Side chains at the interface of a FliT minibinder

The surface that this binder covers is built mostly from helices, with a few adjoining loops. It carries a long stretch of aliphatic and aromatic side chains, with charged and polar groups scattered along it. It belongs to the target, the flagellar protein FliT from Oxalobacteraceae.

Target sequence: MTSSDVIALYEHIAGLSSQMLAAARANDWASLSMLEQECAEHSRAVESNPLPPLSGADRMRKIALITQILATDRQITEITEPWMARLAEINQRTAAPQELAAH

The binder is a 75-residue minibinder that meets FliT mainly through its second helix, with some contact from its first.

Starting binder sequence: SPLLAAKRKYRKLRRERRKLARDAGGGNPSEDVKEALAKLRFAMARAALLAAVFLLNAKEDGEKEEKDEEEDDDD

Modelled complex:
């Protein structure tokens, strides 16, 4: 892989993180399976290929993209925190198929 | 390490998703179960994305990725 290829990969990952934030805001979970597959493919490609070190402007670009990705992830976290109680309820109800009446 | 934490989270979420799908019977699950499965896939994608970023950064510096010295949490 070239330095340009590495930067393009960071840019693609940043784009995926933005799509994930938009999907979370829109409650559009149906489109997400394609995003998971793309992320897994990138992970495998990175594991399988030697990567050049980045320097100069490319290193600065990488740092900016990582910062953007992490900031986007924090916004996603804020949206997803209320899901934990709902997921736990669904898991409990599905694993124990007794319908719970009002508590 | 952030890379190992992201990989462990991905595997934990995959196990949770597989269990929910299995417990739901696999046919035509309720809308609540469909939503939960989709949200678990979203969380998995998020963990995979972070793992890719941290792996990219580690390999670019010429560091070898350490083996997971602890075996999978998924016994």

All structures and outcomes here come from a structural model, so they are plausible predictions that no measurement has checked. Each round makes one substitution in the template, meaning the best design so far, and is judged against it.

1. What does K59T do, late in the binder's second helix? It is predicted to impair binding. In the template, Lys59 donates hydrogen bonds to the backbone of target Val46, Glu47 and Asn49 and lies against target Leu51. Threonine loses those bonds and only grazes Leu51. Its short, branched side chain probably cannot reach the carbonyl oxygens exposed where the target helix gives way to a loop. Lys59 stays.

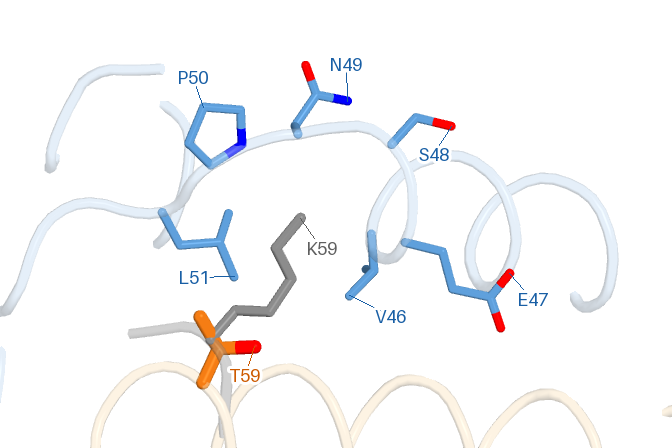
K59T, with the old side chain in gray, the new one in orange, and target residues including Val46, Glu47, Asn49 and Leu51 in blue. Dashes in these pictures mark polar contacts in a single prediction; the discussion ignores those that don't recur across predictions.

2. How does the design fare with L20Q, in the first helix? Binding is predicted to be greatly impaired. Binder Leu20 rests against target Thr94, whereas the glutamine variant cannot be placed reliably, so there are no new contacts to compare. A polar amide may disturb a nonpolar contact or the packing of the binder itself, but the Thr94 contact alone does not explain so large an effect. The template keeps Leu20.

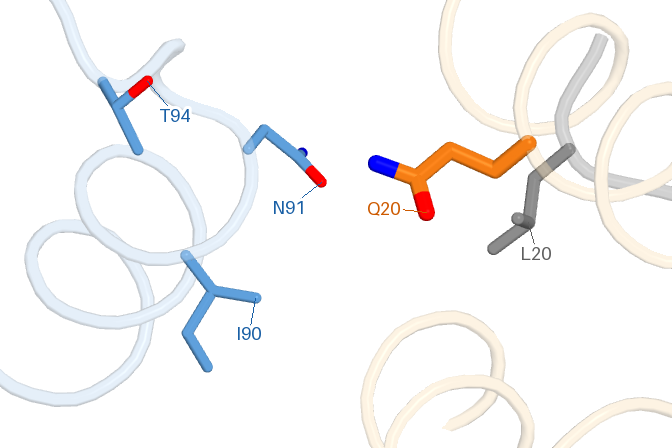
L20Q, shown with target Ile90, Asn91 and Thr94.

3. What happens when K59Y puts an aromatic ring late in the second helix? The substitution is predicted to impair binding. Tyrosine keeps the contact with target Leu51 but makes none of lysine's hydrogen bonds to the target backbone. Together with the threonine result, this suggests that covering Leu51 is not enough, and that the position needs a donor able to bend toward the backbone. Lys59 is again retained.

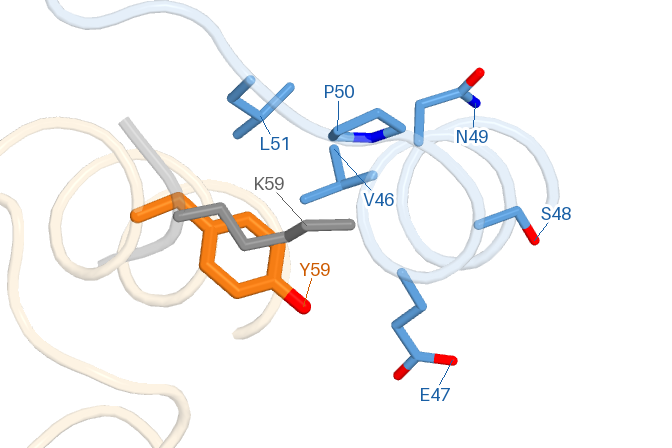
K59Y beside the target segment from Val46 to Leu51.

4. What is the effect of K39P, within the second helix? Impaired binding is the prediction. Binder Lys39 lies against target Trp29 and Trp83, and proline keeps only Trp29. Farther off, binder Leu20 loses contact with target Thr94, and binder Asp32 with target Ile90. Proline lacks the backbone NH that a helix uses for hydrogen bonding, so a distorted helix could account for these wider losses. The substitution is dropped.

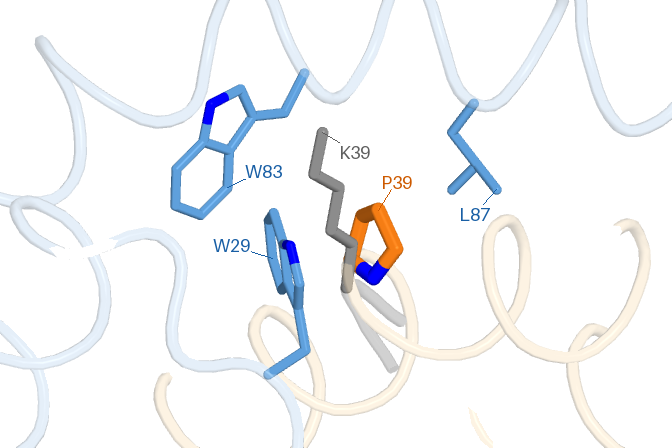
K39P with target Trp29, Trp83 and Leu87.

5. How does the second helix take V53W? This change is predicted to impair binding severely. Binder Val53 sits against a hydrophobic cluster formed by target Ile13, Ile66 and Ile69. With tryptophan there, the model finds no trustworthy arrangement of the complex. The likely reason is size: the indole ring suits a nonpolar setting but may be too bulky to let the helix settle. Val53 remains.

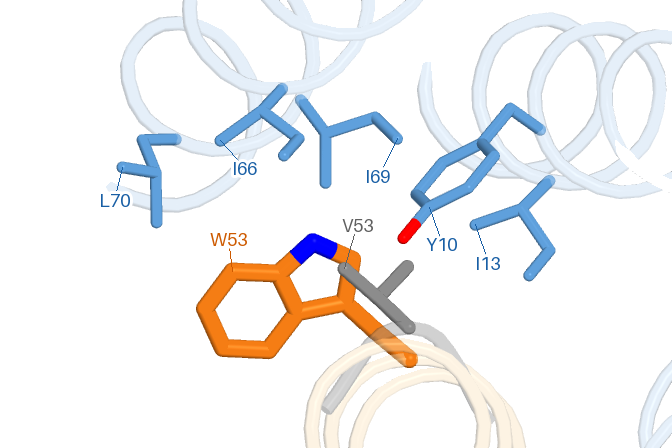
V53W with target Tyr10, Ile13, Ile66, Ile69 and Leu70.

6. What comes of L56V, one helical turn farther along? Predicted binding is about the same. Binder Leu56 touches target Leu9, Tyr10 and Val46, and valine trades Leu9 for Leu51. Meanwhile binder Val53 gains contact with target Tyr10, and binder Glu60 meets target Pro53 and hydrogen bonds to the backbone of target Leu54. These adjustments may make up for the smaller side chain. The template keeps Leu56.

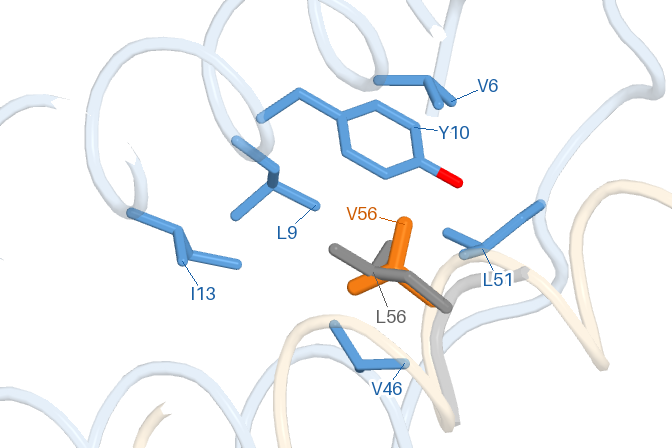
L56V among target residues including Leu9, Tyr10, Val46 and Leu51.

7. What does A43E do in the middle of the second helix? It is predicted to improve binding. Binder Ala43 has no steady contact with the target, and glutamate only brushes target Thr80, Trp83 and Met84. The clearer changes lie elsewhere: binder Tyr10 settles against target Glu36, binder Arg46 hydrogen bonds to the backbone of target Asp73, and binder Phe54 meets target Leu70. The benefit may come from a subtly different seating of the binder, since glutamate's own contacts explain little. A43E enters the template.

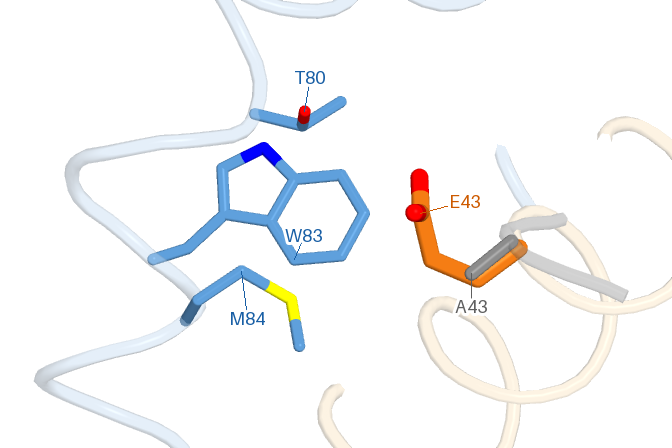
A43E with target Thr80, Trp83 and Met84.

8. How does A52L, also in the second helix, affect the design? The model predicts improved binding. Binder Ala52 touches only target Ser43, while leucine also reaches target Ile13, Cys39 and His42. It probably fills space that a methyl group leaves open, burying more nonpolar surface. That apparently outweighs the loss of the salt bridge from binder Lys7 to target Glu47, and of the contacts from binder Phe42 to target Ala24 and Leu32. A52L is carried forward with A43E.

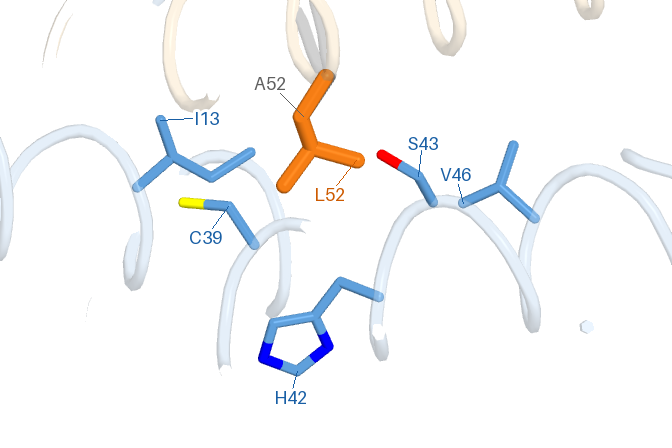
A52L with target Ile13, Cys39, His42, Ser43 and Val46.

9. What follows when K59Q exchanges a charged amine for a neutral amide? Binding is predicted to hold about steady. Glutamine keeps lysine's hydrogen bond to the backbone of target Val46 and its contacts with Val46 and Leu51, but gives up the bonds to Glu47 and Asn49. Set beside threonine and tyrosine, it suggests that reaching this backbone with a flexible donor matters more than a positive charge. The template is unchanged.

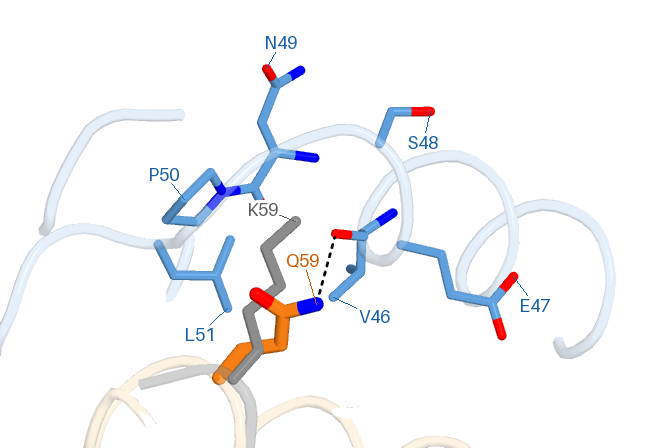
K59Q with target residues including Val46, Glu47, Asn49 and Leu51.

10. What does E65D change, in the loop after the second helix? It makes no appreciable difference to predicted binding. Binder Glu65 has only a glancing contact with target Glu47, and the shorter aspartate has no lasting contact with the target. Drawing one acid away from another might ease repulsion, but this pair is probably too loosely associated to matter. Glu65 stays.

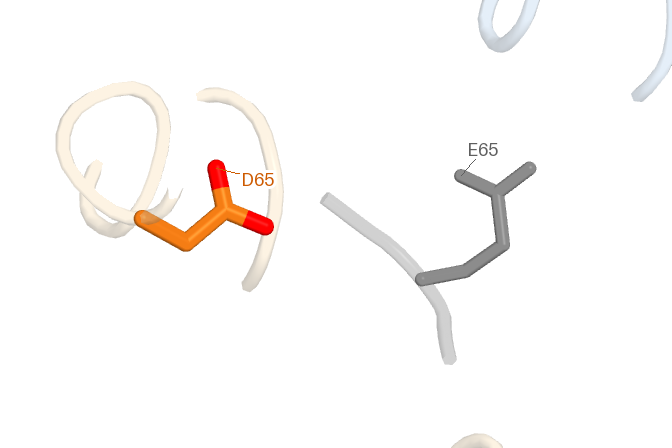
E65D, with the old binder laid onto the new pose and no target residue near enough to draw.

11. And what if E65R reverses the charge at that loop position? Predicted binding is again essentially level. Arginine could in principle pair with target Glu47, which the template's glutamate skims, but it forms no steady contact. An opposite charge probably offers little unless the backbone holds it near its partner. This substitution is not kept either.

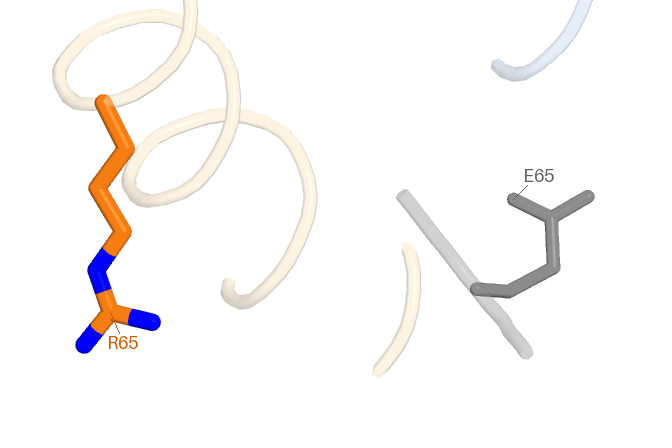
E65R, with the old binder superposed on the new pose and no target residue within drawing range.

12. How does N57Y play out, late in the second helix? The model expects much the same binding. Binder Asn57 has a backbone hydrogen bond with target Tyr10, a hydrogen bond to target Lys62 and a contact with target Ile66. Tyrosine touches these residues only lightly. Asparagine's bonds may bring little net benefit, as is common where water competes for polar groups. The template retains Asn57.

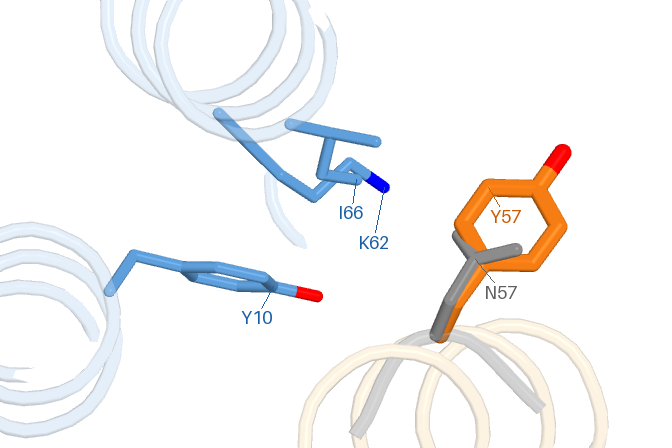
N57Y with target Tyr10, Lys62 and Ile66.

13. What is the result of L56F at the neighboring position? Phenylalanine is predicted to impair binding. It keeps leucine's contacts with target Leu9, Tyr10 and Val46 and adds target Val6, Ile13 and Leu51, but binder Val53 loses its own contact with Ile13. Since the smaller valine is tolerated at position 56, the ring may be crowding the site and displacing its neighbor. Touching more residues need not mean fitting better. Leu56 stays.

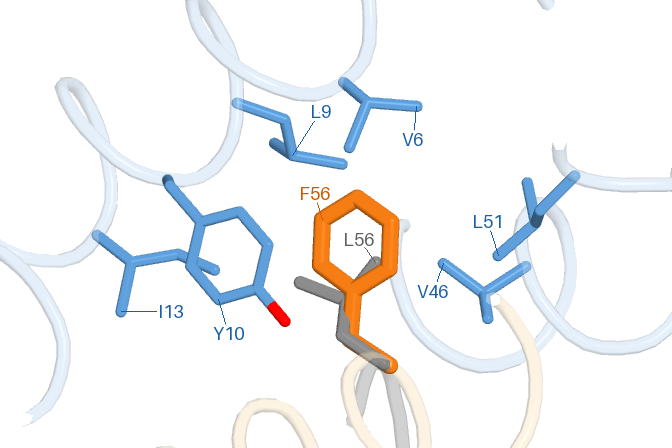
L56F with target Val6, Leu9, Tyr10, Ile13, Val46 and Leu51.

14. What happens when V53A shortens a side chain in the second helix? Little changes in predicted binding. Alanine keeps valine's contact with target Ile13 and loses Ile66 and Ile69, while binder Arg46 gains a contact with target Thr77. Read with the tryptophan result, this suggests that the site accepts a small side chain far more readily than an oversized one. Val53 remains in the template.

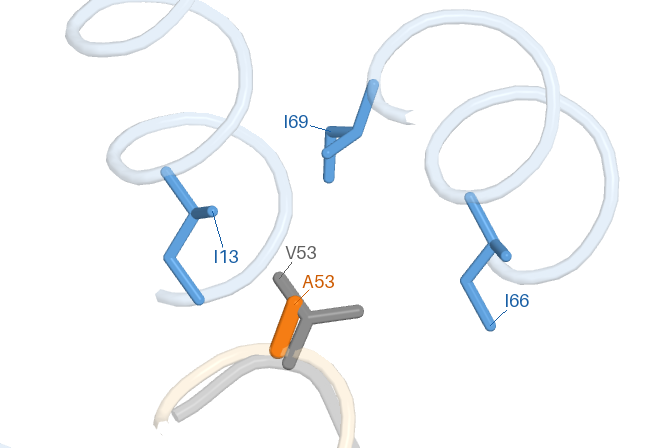
V53A with target Ile13, Ile66 and Ile69.

15. How does the design respond to D32A, early in the second helix? Binding is predicted to be roughly unchanged. Binder Asp32 forms salt bridges with target Arg86 and Arg93 and touches target Ile90, whereas alanine has no steady partner. Binder Glu60 also loses its packing against target Lys62. The contacts alone would suggest a cost, but exposed salt bridges may do little more than repay the loss of water around their charges. Asp32 is retained.

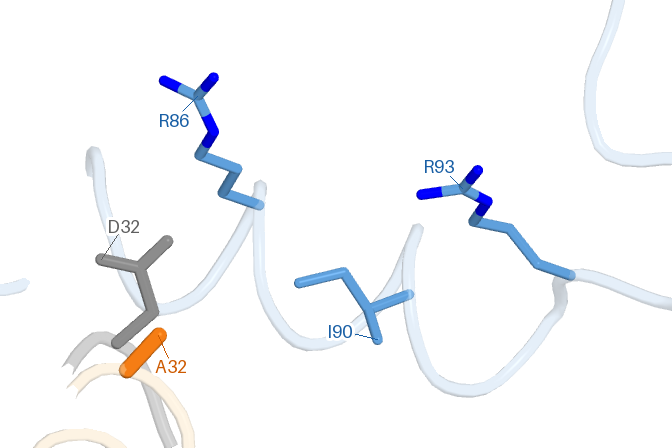
D32A with target Arg86, Ile90 and Arg93.

16. What does K39F do, two turns farther along that helix? It is predicted to improve binding. Phenylalanine keeps lysine's contacts with target Trp29 and Trp83 and extends to target Thr80, Met84 and Leu87. This largely aromatic and aliphatic patch probably suits a nonpolar ring better than a charged chain, and phenylalanine, unlike proline, preserves the helix's hydrogen bonding. Nearby, binder Glu35 meets target Trp83 and forms a salt bridge with target Arg86, and binder Ala38 reaches target Ala30. Packing is lost between binder Leu52 and target Cys39, and between binder Glu60 and target Lys62. K39F joins the template.

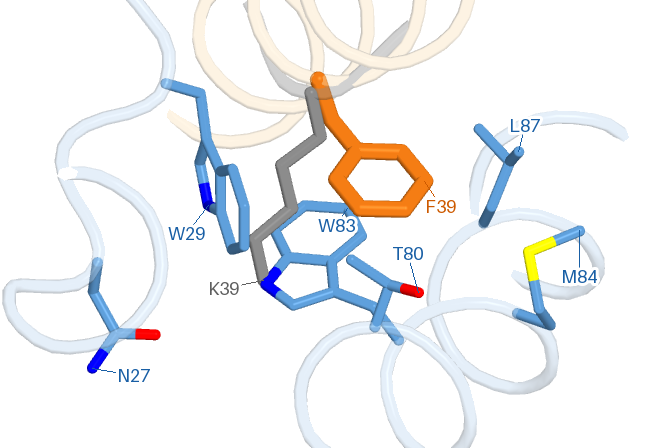
K39F with target residues including Trp29, Thr80, Trp83, Met84 and Leu87.

17. What comes of L55F, in the later part of the second helix? Predicted binding stays about where it is. Binder Leu55 lies against target Ser43, Val46 and Glu47, and phenylalanine keeps Val46 and Glu47. Binder Leu52 regains target Cys39, while binder Met44 loses target Glu36 and binder Glu60 loses target Leu51. The ring seems to find no extra nonpolar surface at this partly polar site. Leu55 stays.

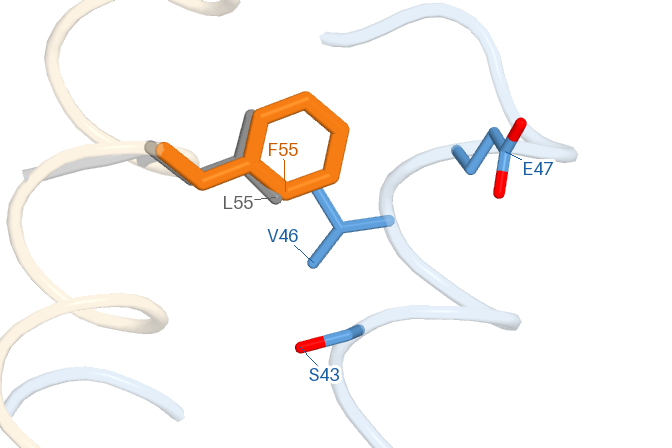
L55F with target Ser43, Val46 and Glu47.

The best design overall is the template from round 16, which carries A43E, A52L and K39F. It is predicted to bind far better than the starting design, and its interface is modelled with confidence.

Final binder sequence: SPLLAAKRKYRKLRRERRKLARDAGGGNPSEDVKEALAFLRFEMARAALLALVFLLNAKEDGEKEEKDEEEDDDD

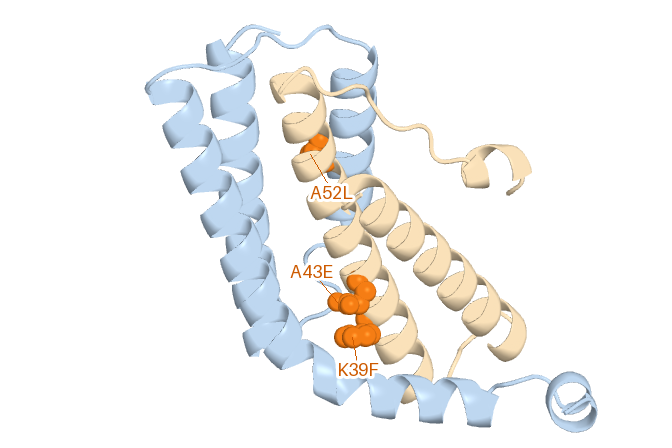
The whole final complex, with the target in pale blue, the binder in pale orange, and the side chains changed by K39F, A43E and A52L as orange spheres.

Against FliT, the predictions favor an unbroken helix whose hydrophobic side chains are sized to each site. They prefer phenylalanine at binder position 39, against target Trp29, Trp83, Met84 and Leu87, and leucine at 52, against target Ile13, His42 and Ser43. Binder position 53 suits a small residue such as valine or alanine, 56 suits leucine or valine, and 55 accepts leucine or phenylalanine. In the first helix, leucine at 20 is strongly favored over glutamine. Binder Phe42 and Leu49 also cover nonpolar surface, and binder Arg46 pairs with target Asp73, although no round tests them.

Among the binder's polar residues, the predictions favor a long, flexible donor at 59, lysine or glutamine, that reaches the target backbone at Val46. They also favor glutamate over alanine at 43, perhaps for indirect reasons, and are largely indifferent to the substitutions tried at 32, 57 and 65. They argue against proline at 39, bulky rings at 53 and 56, and side chains at 59 that give up hydrogen bonding to the target backbone.